# Mutating a minibinder against a Bacillaceae group-specific protein

The target was a group-specific protein from Bacillaceae.

Target sequence: MAIPYIDINNVLQKWAANDPPIEGFTVENVLASVHLPISKYEEVVDYLMRKRGYELIPLKMLLCPKNHKGPVFELDQPIDDEEIFECFCGEDYYYEPEKVLLVFNFTEDFKKEALKKKTISQERMLTLV

Starting minibinder: QESLEQMPKRQMQGGAGIPDANLIKAMLDIELSPEQMARIEKAAEEARERARETGDPVEAHRFLMSRVREILAAN

Every structure and outcome here was predicted by computer, and none was confirmed by experiment.

## Helices 1 and 2 and their neighbouring loops

Computed for the binder mutation N22T: weaker binding than the starting design, our initial reference. On helix 2, N22 had hydrogen-bonded to target N18 and to the backbone of target P20. Threonine is shorter and branched, so it may have been unable to reach these partners. The mutant could not be placed confidently and was dropped.

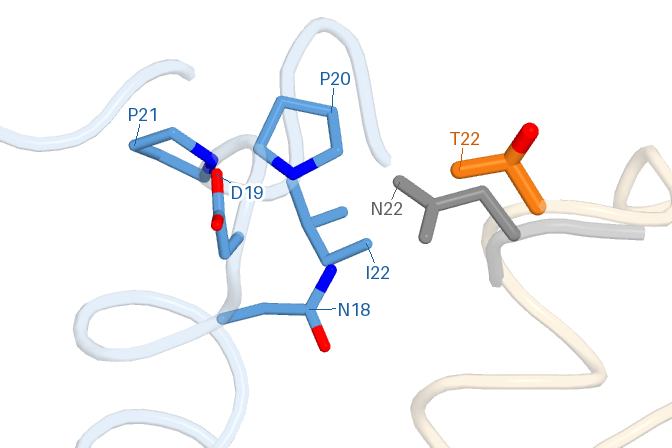
N22T beside target N18, P20 and I22, with the old side chain gray, the new one orange and target residues blue. These views use one predicted model apiece and draw its polar contacts as dashes; the text counts only contacts that most of the models share.

What E2K, K9R and D29K did to predicted binding was weaken it greatly. Binder E2 had lacked a steady contact and K9 had only grazed target Y41 and E42, but the loop residue D29 had formed a salt bridge with target K14. Setting lysine against lysine was a plausible cause, though none of the mutations was isolated and no reliable pose emerged.

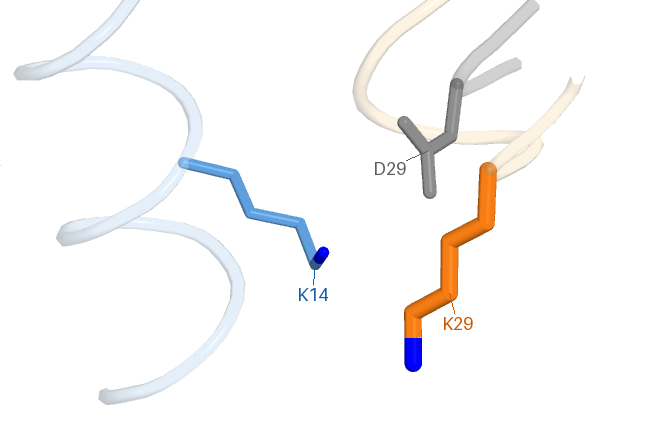
D29K with target K14.

Judged against the reference, the Q11L mutant's modelled hold was neither firmer nor looser. On helix 1, Q11 had made a backbone hydrogen bond to target E28 and rested on L101. Leucine lost that bond but lay against target E28, Y41 and L101, while binder R10 gained a bond to the target's E98 backbone. The exchange apparently balanced out, and glutamine stayed.

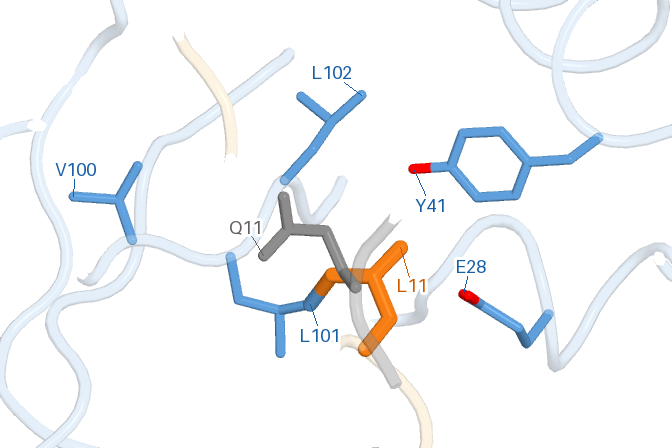
Q11L among target E28, Y41 and L101.

The N22Y mutant was predicted to bind much worse, and its placement was uncertain. A bulky ring probably could not reproduce asparagine's hydrogen bonds to target N18 and P20. Tyrosine and threonine both offer a hydroxyl, which suggested that this site needed a particular geometry as well as polarity.

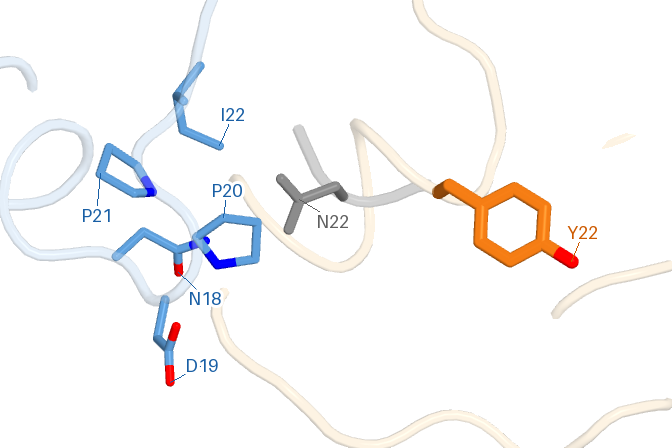
N22Y beside the target stretch from N18 to I22.

Bottom line on M12K, A26M and D29Y: far poorer predicted binding. Binder M12 had leaned on target E28, and binder A26 on target I22. Methionine may have crowded the space that alanine occupied, and tyrosine removed the charge facing target K14. With no trustworthy pose, the combined effects could not be untangled.

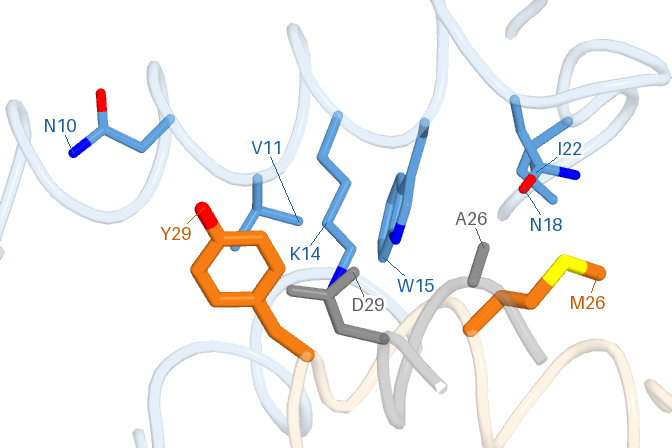
A26M and D29Y near target K14, W15, N18 and I22.

Computed for M7V with L23G: weaker binding. On helix 1, M7 had nestled against target K60, V100 and L102, while L23 on helix 2 had covered target W15, I22 and N29. Both mutations removed nonpolar bulk and presumably left gaps, although the model settled on no convincing arrangement. The starting design remained the reference.

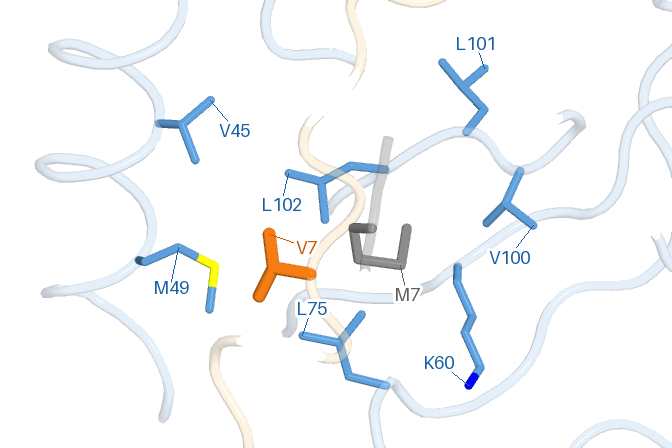
M7V facing target K60, V100 and L102.

## The connecting loop and the patches around target W15 and Y41

What I18F did to predicted binding was strengthen it greatly, and this mutant became the reference. Neither residue at this position, in the loop between helices 1 and 2, touched the target steadily, so direct contacts did not explain the gain. Elsewhere, binder K9 settled against target Y41 and formed a salt bridge with E42. The ring may have acted indirectly, by shaping the loop.

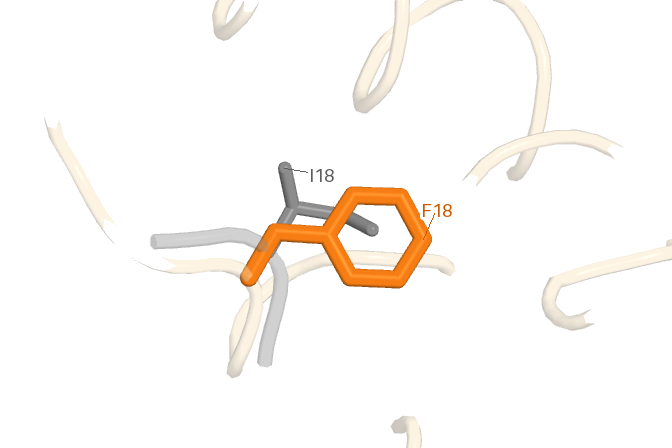
I18F, with no target residue close enough to be drawn.

Judged against this new reference, the L23M mutant's computed hold was looser. Methionine kept leucine's contacts with target W15, I22 and N29 and even reached F25, but binder Q13 came away from target L101. That loss may have outweighed the longer reach in this setting, and the mutant was set aside.

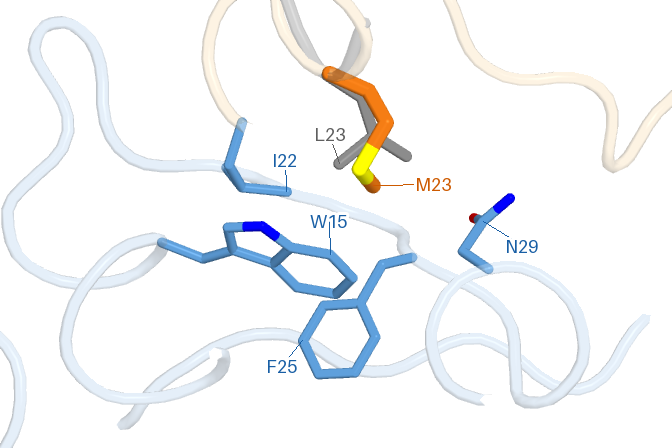
L23M among target W15, I22, F25 and N29.

The mutant combining P8M with L23M bound better, according to the prediction, and both mutations were carried forward. On helix 1, P8 had touched target E98, whereas M8 lay against target Y41. Binder M23 kept leucine's partners. The pose shifted: binder Q1 reached target P78, I79 and Y95, while binder L4 left target M49 and binder K9 lost its packing on target Y41 and E42. Since L23M alone had hurt, P8M appeared to make the difference, perhaps by replacing a rigid proline with a long nonpolar side chain suited to an aromatic face.

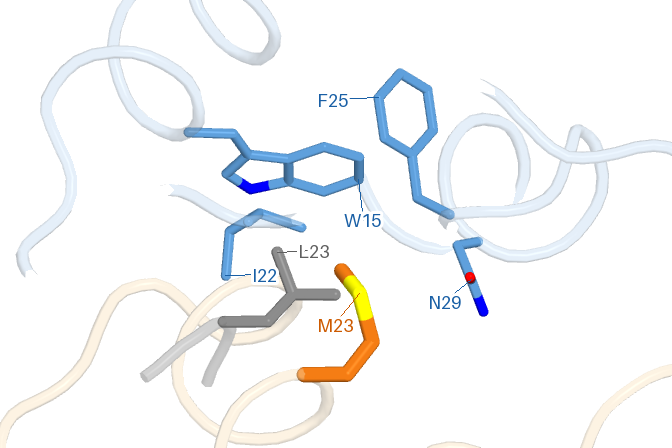
L23M in the double mutant, with target W15, I22, F25 and N29.

## Around target E28 and the binder's N-terminus

Bottom line on A16M: poorer predicted binding, so alanine stayed. This loop position kept its backbone hydrogen bond to target E28, and methionine added a contact with target L101. Nothing in those contacts accounted for the decline.

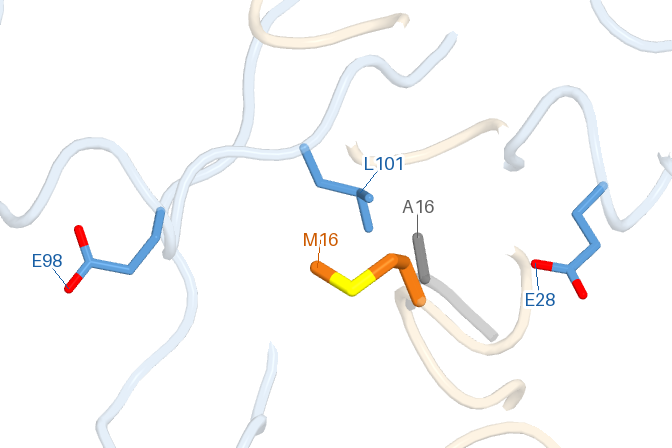
A16M near target E28, E98 and L101.

Computed for M12P, G15V and M27I: much weaker binding. In a shifted pose, binder position 12 left target Y41 and E42, and position 27, formerly against target W15 and N29, made only glancing contacts. V15 met target N67, and the backbone bonds from binder positions 15 and 16 to target E28 disappeared. Proline may have distorted helix 1, and valine may have resisted a turn that glycine allowed. Binder N22 regained its original hydrogen bonds, evidently without compensating.

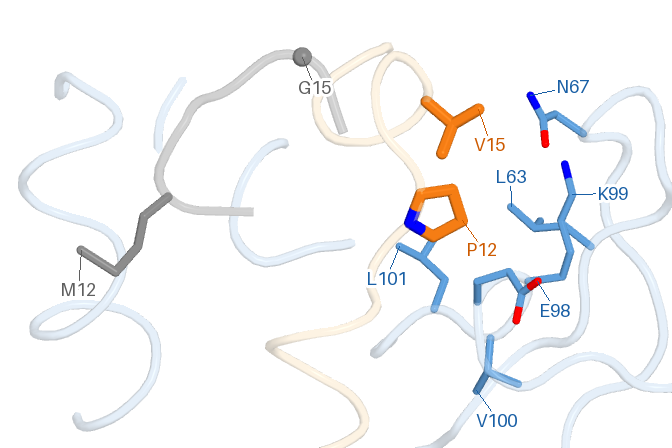
M12P and G15V near target L63, N67 and L101, with the old binder laid onto the new pose.

What Q1A did to modelled binding was weaken it sharply. The binder's N-terminal glutamine had lain against target P78 and Y95 and hydrogen-bonded to the I79 backbone, whereas alanine held nothing steadily. The loop's bonds to target E28 also went, as did the bond from binder R48 to target N67. The long polar side chain may have helped to position the whole binder.

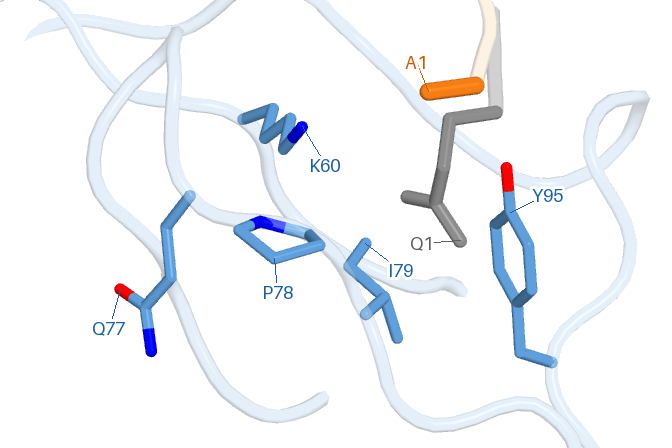
Q1A near target P78, I79 and Y95.

Judged against the reference, the predicted hold of the A16Q, F18M and M23L mutant was far looser. Binder Q16 touched target L63 and L101, but it and G15 lost their backbone bonds to target E28. Binder F18 had by now come to rest on target N67, while M18 merely brushed target N29. Binder L23 kept methionine's partners, so suspicion fell on the loop, though no mutation was singled out.

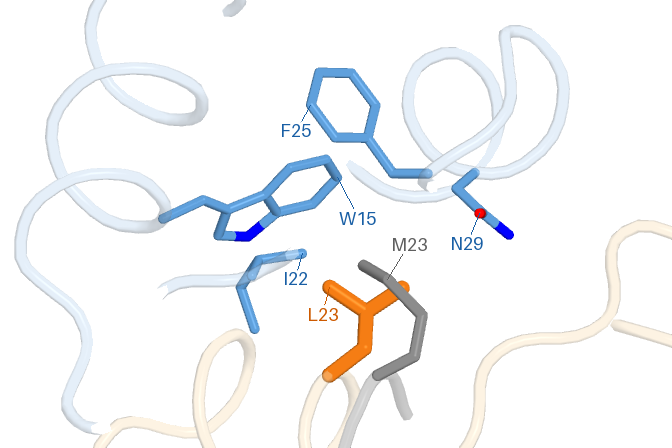
M23L among target W15, I22, F25 and N29.

The M12R mutant was expected to bind much worse. On helix 1, methionine had spanned target Y41 and E42. Arginine might have paired with that glutamate, yet it kept only Y41, and the binder's hydrogen bonds to target E28 and N67 from positions 15, 16 and 48 were lost. Methionine's flexible, uncharged chain seemed to fit this surface better.

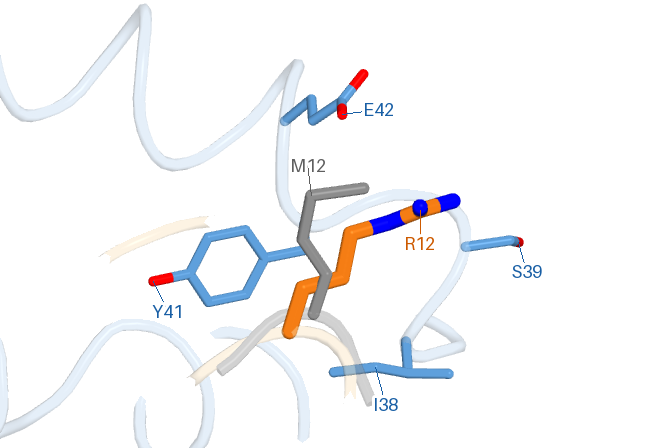
M12R beside target I38, Y41 and E42.

## Helix 3 and the target loop around N67

Bottom line on F18H, E45H and A51Y: far poorer computed binding. Binder F18 had rested on target N67, which binder A51 only skimmed, and E45 on helix 3 had hydrogen-bonded to target H68. Histidine may have been a poor substitute for either the nonpolar ring or the carboxylate, or tyrosine may have crowded the target loop. There was no dependable pose to decide among these.

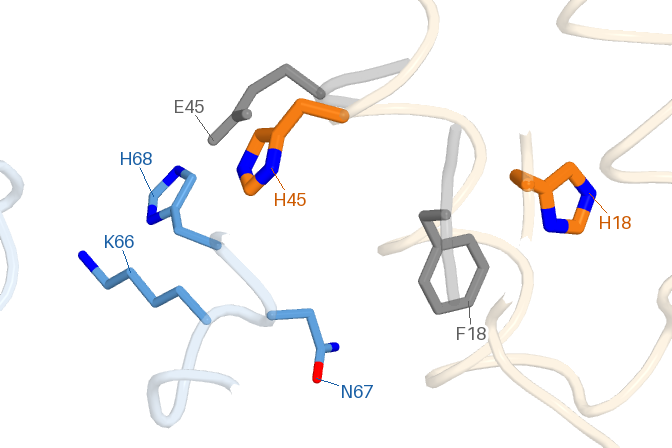
E45H and F18H by target K66, N67 and H68.

Computed for D29L with R48L: much weaker binding, leaving the reference unchanged. Binder D29 had paired with target K14, while R48 on helix 3 had stretched along target N67 and H68 and bonded to the N67 backbone. A leucine side chain could supply neither polar link, a likely reason, although the model could not seat this mutant with confidence.

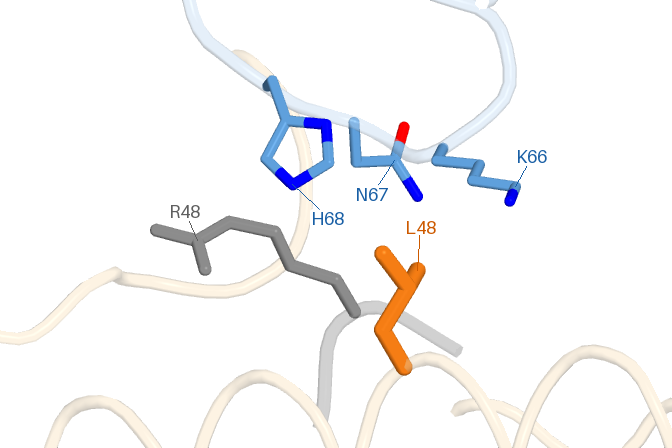
R48L by target K66, N67 and H68, with the mutant laid onto the earlier design's pose.

## The target strand from V100 to L102

What M7I, A16M and H61Q did to predicted binding was strengthen it, and all three entered the reference. On helix 1, I7 kept target K60 and V100 and added L101 and L102, a nonpolar stretch well suited to isoleucine. Binder M16 also touched target L101. On helix 4, Q61 hydrogen-bonded to target E28, which histidine had scarcely reached. A16M alone had been unfavourable, so the gain presumably depended on one or both of its companions.

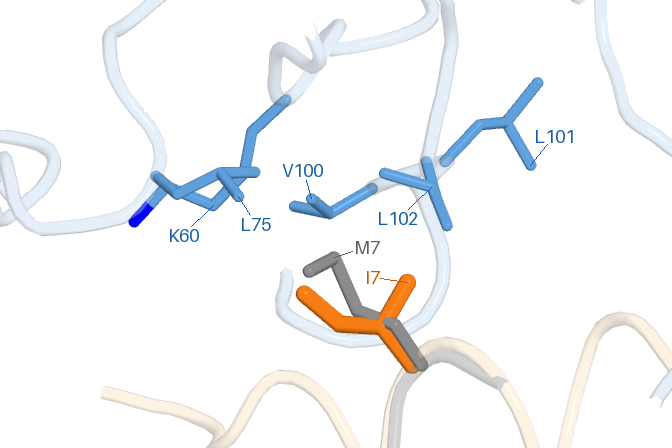
M7I against target K60, V100, L101 and L102.

Judged against that reference, the modelled hold of the I7T, E45L and R48Y mutant was far looser. The smaller, polar T7 lost target K60 and L102. Binder L45 and Y48 still touched target N67, but the hydrogen bonds from these positions to target H68 and N67 were gone, as were the loop's bonds to target E28. Any of these losses could have contributed.

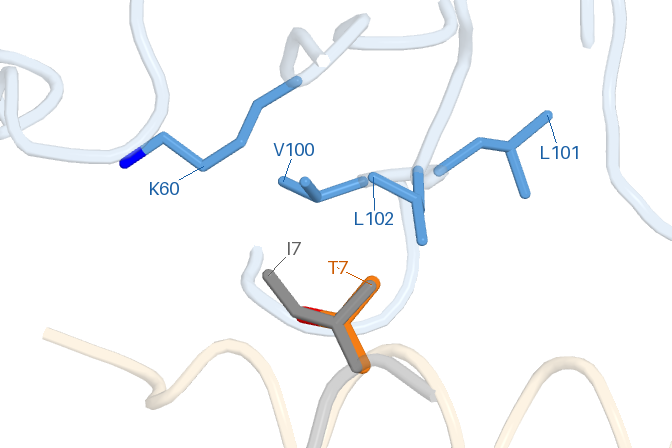
I7T against target K60, V100, L101 and L102.

## What the target wanted from a binder

The best design carried M7I, P8M, A16M, I18F, L23M and H61Q. Its interface was modelled confidently, and it was predicted to bind far better than the start.

Final sequence: QESLEQIMKRQMQGGMGFPDANMIKAMLDIELSPEQMARIEKAAEEARERARETGDPVEAQRFLMSRVREILAAN

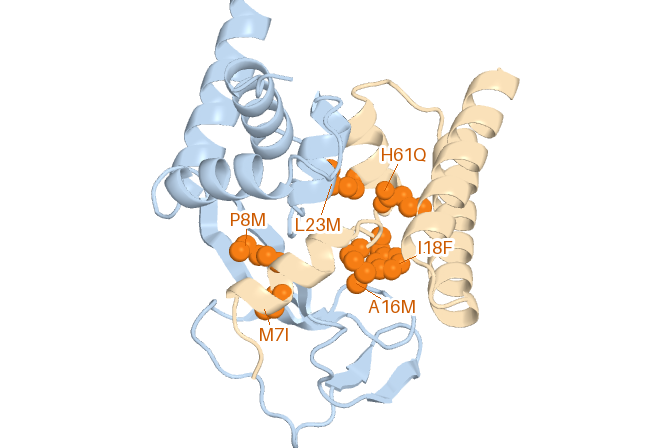
The whole final complex, with the target pale blue, the binder pale orange and side chains that differ from the start as orange spheres.

The predictions favoured nonpolar side chains on two target surfaces: binder I7, M8 and M12 across the target's V100 to L102 strand and Y41, and binder M23, A26 and M27 around target W15 and I22. In the connecting loop they favoured phenylalanine at 18, along with a backbone at G15 and M16 able to bond to target E28. Methionine at 16 or 23 was accepted only alongside other mutations.

Around these patches, the preferred partners were polar: binder Q1 by target Y95, binder N22 by target P20, an acidic binder D29 opposite target K14, binder E45 and R48 at target H68 and N67, and binder Q61 at target E28. The predictions argued against trimming Q1 to alanine, swapping N22 for a branched or bulky residue, or placing a positive charge at 12. On the less certain evidence of combined mutations, they also discouraged shrinking the nonpolar anchors, replacing G15, or giving up the charged side chains at 29, 45 and 48.